# Substitutions in a minibinder against a Companilactobacillus CSD domain-containing protein

The target was a CSD domain-containing protein from Companilactobacillus.

Target sequence: MFTGKIVRFNKQRGFGFINNGDSDIFFFADSILNREDFYIQEGLEADFEVAPGYKGPQAVNITIKESEAE

Starting binder sequence: SMSAIEIEDEYLKLFDAADKIKDPEARAKEKKAIVKKFAPFLKKQLKEFLRTKTPEKIEKQKKFMKKNSPEYYELLLEVLEDIEND

The predicted pose of the binder on its target:
């Protein structure tokens, strides 16, 4: 399990990149498990797993981290 | 006229460039200007997202954006007002 920050999200093309402190890791929008609960944009923090992809490592099983209700 | 794909590509290119501005105040100002420039496109996306949300989820999104994405927060408030007036 990794934690990172979404640094780019291309909604129209259905992909983005998440940075884990080392590198930007590609993901498909459909890999975001709780995508309906958030307006997906740059700056969101997420937990994710890394799997092999056709063009290198890919983030999967992505869960956007929620802020605590205040 | 530009397609939604082309509009988003340009928006993201400008936003990425703004992120490289080292002065935090200048960076925030530039990001806010870009958000305003692309406001019609961004408002359409926000409206589509918010249209199906409960009042409780809308309040959660407002708090989340205010804390984490202040450059979008003013736009979010405009969209909520537009939805109310529809």
């Amino acid at each position: 399990m990794f934690t990172g920050k979404i640094v780019r999200f291309n909604k129209q093309r259905g992909f983005g990149f998440i940075n884990n402190g080392d590198s930007d890791i590609f993901f498909f929008a459909d890999s975001i498990l709780n995508r309906e609960d958030f307006y997906i944009q740059e700056g969101l923090e997420a937990d994710f797993e890394v799997a092999p992809g056709y063009k290198g490592p890919q983030a999967v099983n992505i869960t956007i981290k929620e802020s605590e209700a205040e | 006229s530009m397609s939604a794909i082309e509009i988003e590509d340009e928006y993201l290119k400008l936003f990425d460039a703004a992120d490289k501005i080292k002065d935090p105040e200048a960076r925030a100002k530039e990001k806010k200007a870009i958000v305003k420039k692309f406001a019609p496109f961004l408002k359409k996306q926000l409206k589509e997202f918010l249209r199906t949300k409960t009042p409780e989820k809308i309040e959660k999104q407002k708090k989340f954006m205010k804390k984490n994405s202040p450059e979008y927060y003013e736009l979010l408030l405009e969209v909520l007002e537009d939805i109310e007036n529809d």

All structures and binding outcomes were predicted from modelled complexes, and none was measured.

## M65->I

Binder M65, in helix 3, was replaced by the shorter, branched isoleucine. The starting design, which served as the first template, could not be placed reliably on the target, so M65 had no assignable contacts. The variant ranked worse and was dropped. Its placement was also uncertain, leaving no structural explanation.

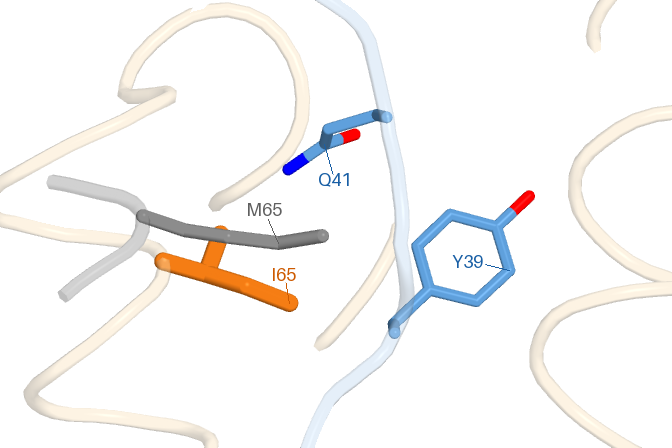
Binder M65->I is shown with target Y39 and Q41, with the old side chain in gray, the new one in orange and target residues in blue. Dashes in these pictures mark polar contacts in a single prediction; the text counts only contacts that most of the models share.

## M65->Y

The same methionine, its partners unknown, was changed to the bulkier, aromatic tyrosine. Predicted binding was worse than for the template, and M65 stayed. No dependable model of the complex emerged to show why.

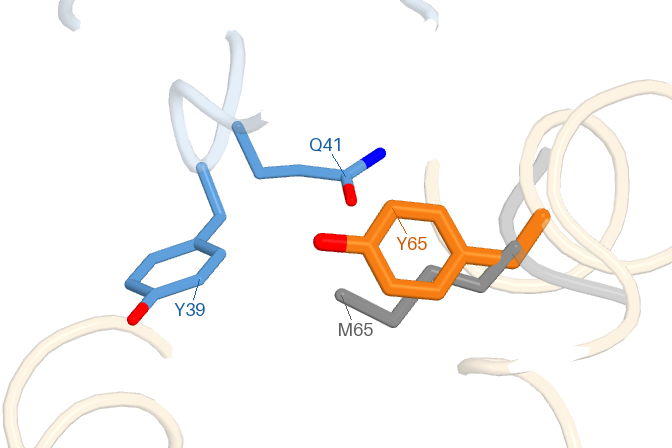
Binder M65->Y is shown with target Y39 and Q41.

## F49->M

In helix 2, binder F49, whose contacts were likewise undefined, exchanged its ring for a flexible methionine side chain. This variant ranked below the template and was set aside. Its binding mode was unresolved, so the decline could not be traced to any contact.

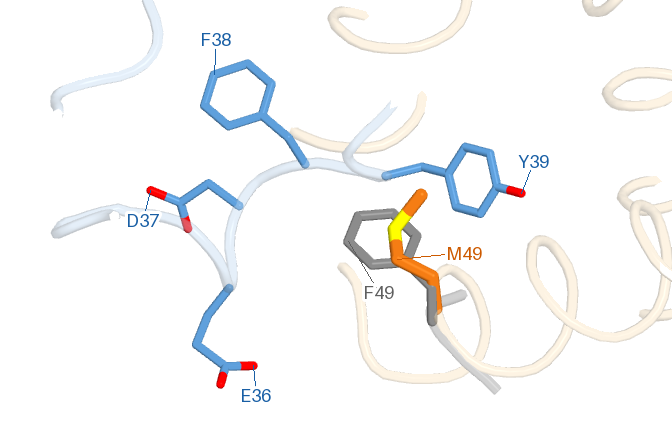
Binder F49->M is shown with target E36, D37, F38 and Y39.

## L12->F

Binder L12, in helix 1, had no established partner when it was enlarged to phenylalanine. The variant was predicted to bind worse, and leucine was retained. Where the ring would lie on the target remained unclear.

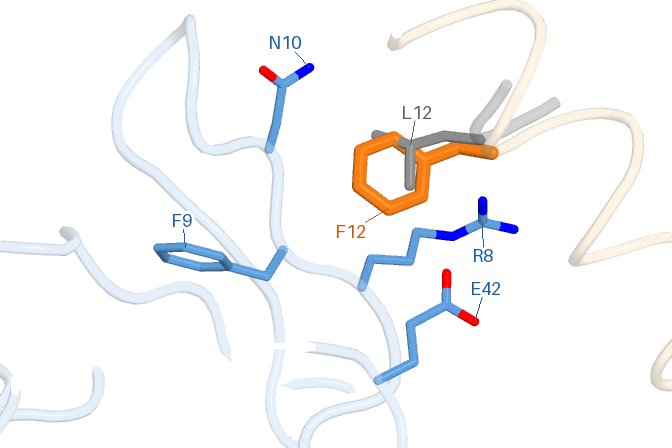
Binder L12->F is shown with target R8, F9, N10 and E42.

## F49->Y

This substitution added a hydroxyl to the ring of binder F49, still without known contacts. A worse ranking left the template unchanged. The complex was too uncertain to show how the hydroxyl was accommodated.

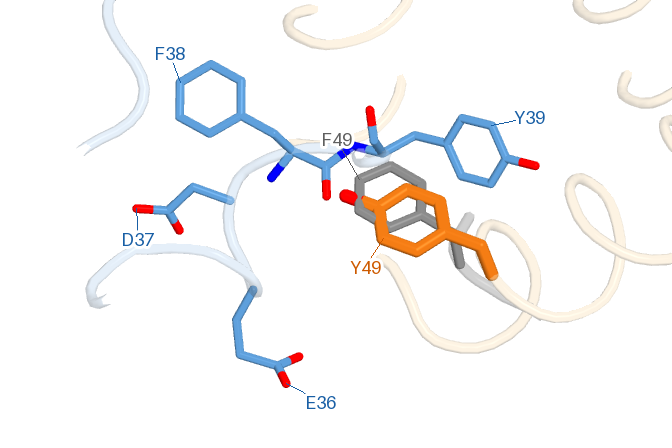
Binder F49->Y is shown with target E36, D37, F38 and Y39.

## N68->L

Binder N68, a polar helix 3 residue with no assignable contacts, became leucine, which is similar in size but nonpolar. The variant ranked better and became the template. The binder now had a defined position, with L68 resting against target L44. Leucine probably suited this hydrophobic neighbor better than an amide did, and its greater tendency to form helices may also have helped.

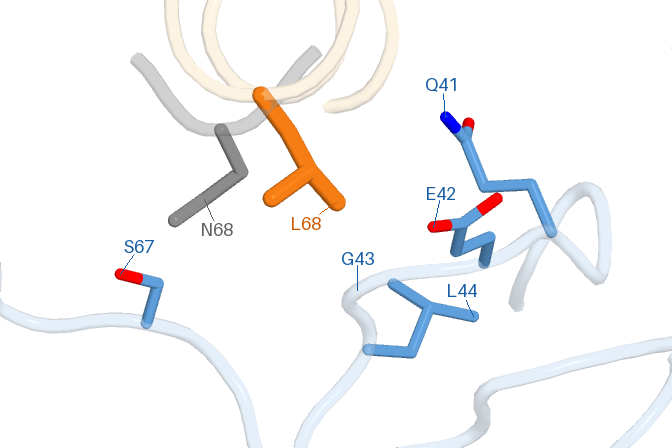
Binder N68->L is shown with target Q41, E42, G43, L44 and S67.

## F49->Y, K67->A and L68->F

Three binder residues were changed together. In the template, F49 lay against target D37, F38 and Y39. In helix 3, K67 hydrogen-bonded to the backbone of target A69 and touched target E70, while L68 met target L44. The combination ranked far worse and was discarded. It no longer settled into a reliable position on the target. Disturbing several contact points at once was a plausible cause, but the share of each substitution could not be separated.

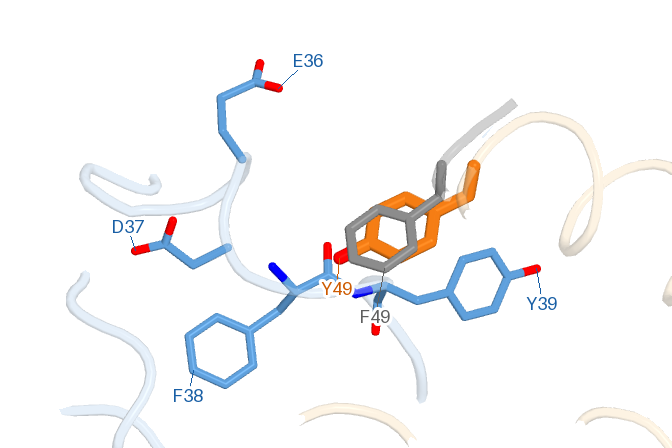
Binder F49->Y is shown with target E36, D37, F38 and Y39.

## F64->R

Binder F64, which packed from helix 3 against target F38, L44 and S67, was replaced by arginine. Predicted binding improved, and the substitution was carried forward. R64 still contacted target F38, and it added a hydrogen bond to the backbone of target D37 and a salt bridge with target E66. Arginine probably fitted because its long stem could pack while its charged tip engaged an acidic region. Elsewhere, binder Q45 lost its packing with target Y39, binder K60 lost a salt bridge with target E66, and binder D16 came near the like-charged target E42.

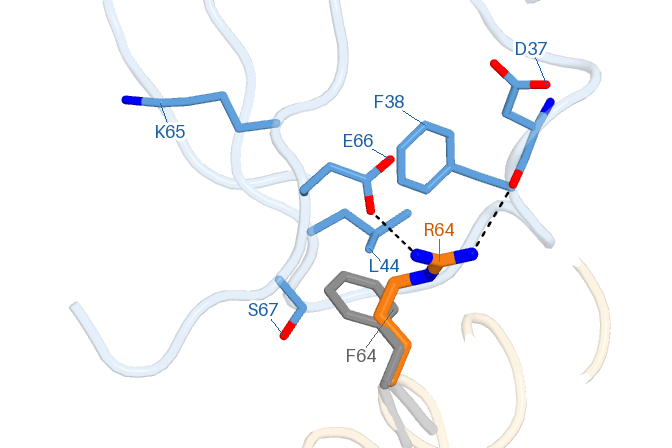
Binder F64->R is shown with target D37, F38, L44, K65, E66 and S67.

## M65->Y with R64 and L68

Tyrosine was tried again at binder position 65, where methionine now lay against target Y39. The variant ranked worse, so the template stood. Y65 reached both Y39 and Q41 of the target, and binder Q45 regained its packing with Y39. However, binder Q61 lost its packing and backbone hydrogen bond with that tyrosine, and binder L68 lost contact with target Q41. The ring may have made its contacts at its neighbors' expense.

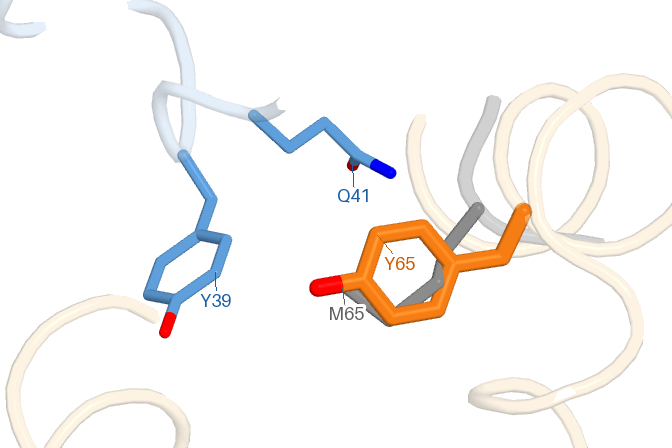
Binder M65->Y is shown with target Y39 and Q41.

## L68->F

Binder L68, nestled against target Q41, G43 and L44, was changed to phenylalanine with no accompanying substitution. The result was a worse ranking, and leucine was kept. F68 contacted target S67 instead of those residues. Contacts of binder F41 with target Q12 and binder Q61 with target Y39 also diminished, as both lost their packing. The ring was probably too large for the site that leucine had occupied.

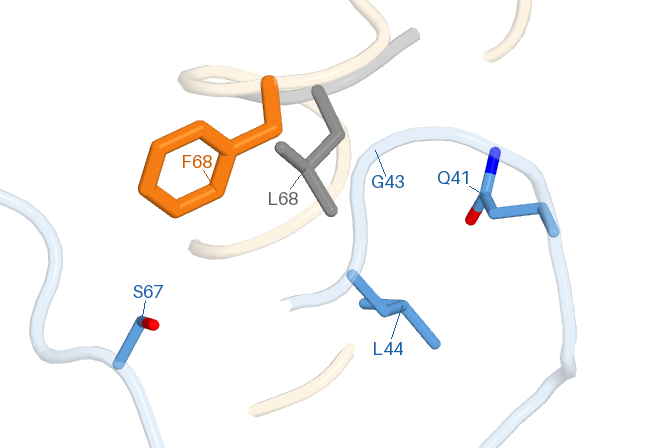
Binder L68->F is shown with target Q41, G43, L44 and S67.

## Q45->E, E48->Q and S69->A

This variant combined two substitutions in helix 2 with one in the loop after helix 3. Binder Q45 had touched target K11 and hydrogen-bonded to target Y39, binder E48 had no persistent partner, and binder S69 had hydrogen-bonded to target Q41. The variant was predicted to bind better, and all three substitutions entered the template.

E45 formed hydrogen bonds with target Q12 and Y39, whereas Q48 only grazed target K11 and A69 only grazed target Q41. Binder Q61 gained a hydrogen bond to target Q41 but stopped packing against target Y39, and binder D9 lost its hydrogen bond to target N10. A negative charge near target K11 may have contributed, although no substitution could be credited individually.

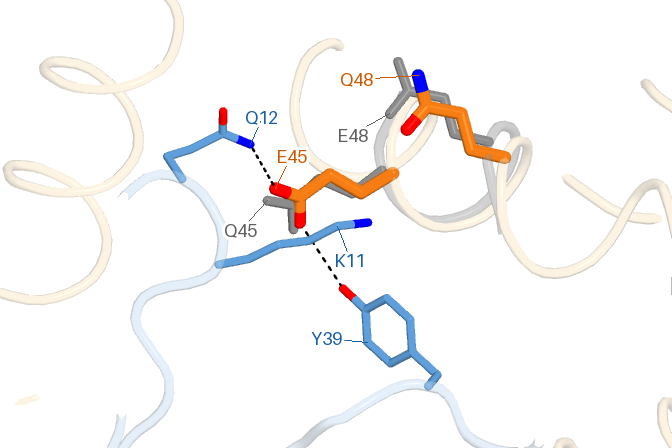
Binder Q45->E and E48->Q are shown with target K11, Q12 and Y39.

## R64->F

Binder R64, whose only steady contact in this template was with target F38, was returned to phenylalanine. Predicted binding was far worse, and arginine remained. F64 lay against target L44 and S67, while binder Q61 lost its hydrogen bond to target Q41 and binder L68 lost contact with target G43. The ring may have shifted how helix 3 sat on the target. Because the salt bridge to target E66 was absent from this template, its loss could not account for the decline.

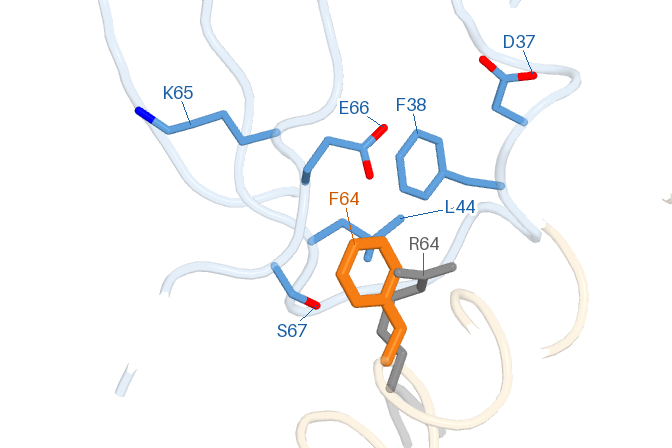
Binder R64->F is shown with target D37, F38, L44, K65, E66 and S67.

## L68->Y

Tyrosine replaced binder L68, which in this template rested on target G43. The variant ranked worse and was not retained. Y68 made only glancing contact with target E42, G43 and S67. As with phenylalanine, an aromatic ring appeared to fit this surface less closely than leucine.

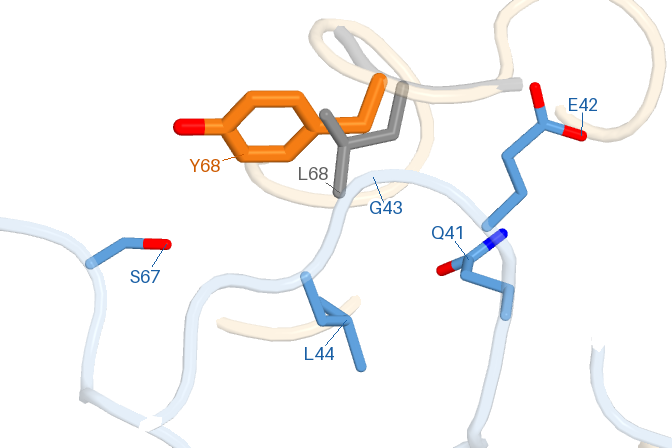
Binder L68->Y is shown with target Q41, E42, G43, L44 and S67.

## E45->K

The charge of binder E45, a hydrogen-bond partner of target Q12 and Y39, was reversed with lysine. This variant was predicted to bind worse, so glutamate stayed. K45 made neither hydrogen bond and instead lay against target K11. The missing bonds and the pairing of two positive side chains were the likely costs.

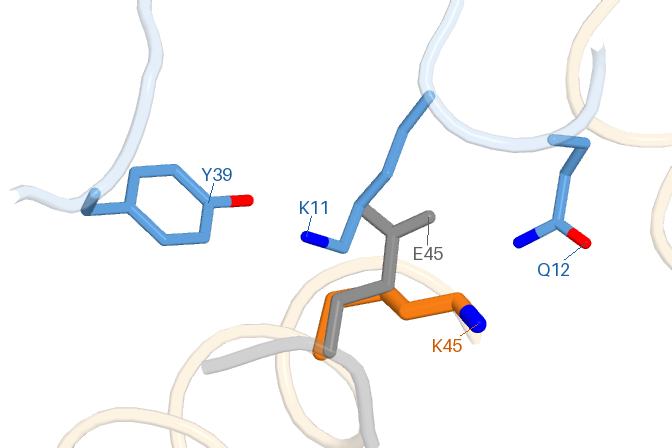
Binder E45->K is shown with target K11, Q12 and Y39.

## K63->A

Binder K63, in helix 3, had no lasting contact with the target and was shortened to alanine. The ranking was essentially unchanged, and the template kept its lysine. A63 found no stable partner either, suggesting that this side chain mattered little to the interface.

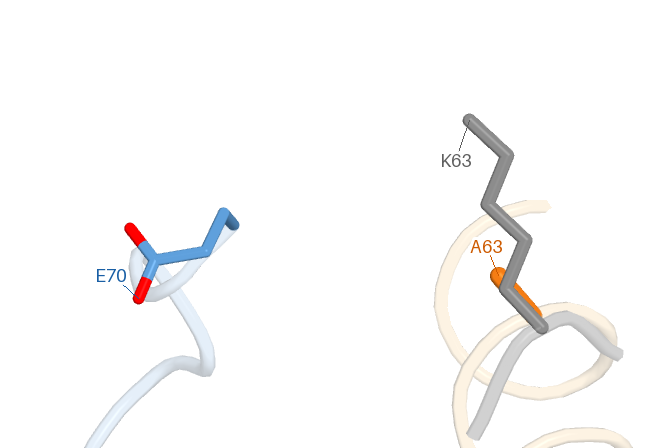
Binder K63->A is shown with target E70.

## L12->Y

In helix 1, binder L12, which contacted target N10, was changed to tyrosine. The variant ranked below the template and was dropped. Y12 spread across target R8, F9 and N10 and hydrogen-bonded to the backbone of F9, so its contacts did not explain the result. Phenylalanine had also ranked worse here, hinting that the position disfavored aromatic bulk.

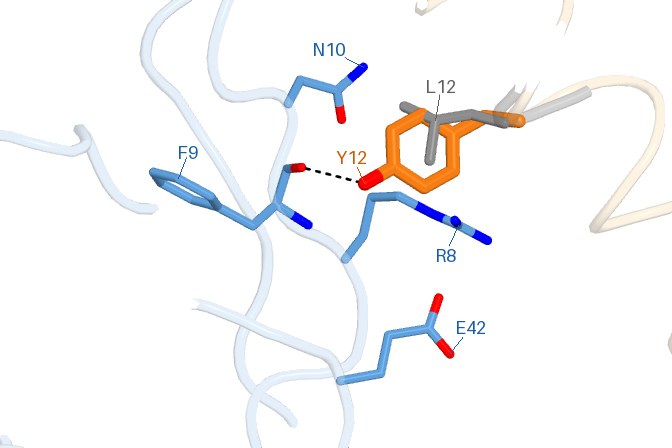
Binder L12->Y is shown with target R8, F9, N10 and E42.

## Y72->Q

Binder Y72, a helix 4 residue without a consistent target contact, was replaced by glutamine. The variant ranked better and became the template. Q72 only brushed target Y39, while binder E45 lost its hydrogen bond to that tyrosine and gained a salt bridge with target K11. The benefit may have been indirect, with the smaller side chain letting the interface settle differently.

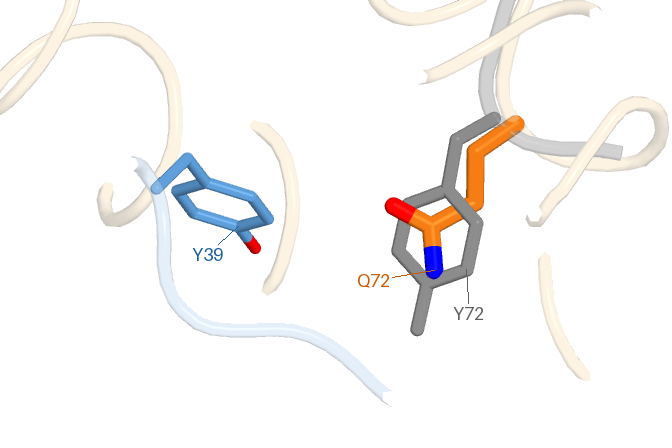
Binder Y72->Q is shown with target Y39.

## Final design

The Y72->Q variant was the best design overall and ranked far better than the start. It carried Q45->E, E48->Q, F64->R, N68->L, S69->A and Y72->Q, and its interface was predicted with confidence.

Final binder sequence: SMSAIEIEDEYLKLFDAADKIKDPEARAKEKKAIVKKFAPFLKKELKQFLRTKTPEKIEKQKKRMKKLAPEQYELLLEVLEDIEND

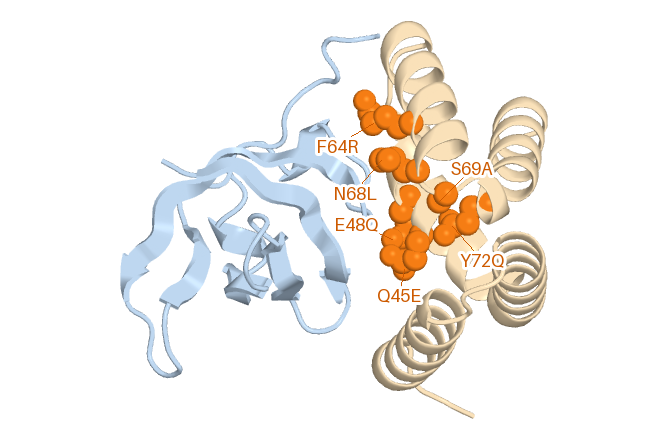
The final complex is shown with the target in pale blue, the binder in pale orange and the side chains that differ from the start as orange spheres.

## What the predictions favored

The clearest preferences lay in binder helix 3. At position 68, the predictions favored a medium-sized aliphatic side chain against target Q41, G43 and L44, with leucine outranking asparagine, phenylalanine and tyrosine. At position 64, arginine outranked phenylalanine in two backgrounds, and in the final model it combined packing on target F38 with a salt bridge to target E66. Flexible methionine was preferred at position 65, against target Y39, and binder Q61 supplied a hydrogen bond to target Q41.

In helix 2, binder F49 covered target D37, F38 and Y39, with binder L46 also meeting that tyrosine. Phenylalanine outranked methionine and tyrosine at position 49, although the single substitutions were compared only in uncertain complexes. Position 45 favored glutamate over lysine beside target K11 and Q12. In helix 4, glutamine was preferred to tyrosine at position 72 despite making little contact.

Helix 1 engaged the target segment from R8 to R13. Binder A4, I5 and L12 provided packing, binder E8 hydrogen-bonded to the backbone of target K11 and Q12, and binder D9 and D16 formed salt bridges with target R13 and R8, respectively. Of these positions, only 12 was varied. Binder D16 and D19 both remained near the like-charged target E42, a possible liability that went untested.

Overall, the predictions favored closely fitting nonpolar side chains flanked by complementary charges. They disfavored a positive charge at binder position 45 and the aromatic residues tried at positions 12, 64, 65 and 68, even where a ring reached more of the target.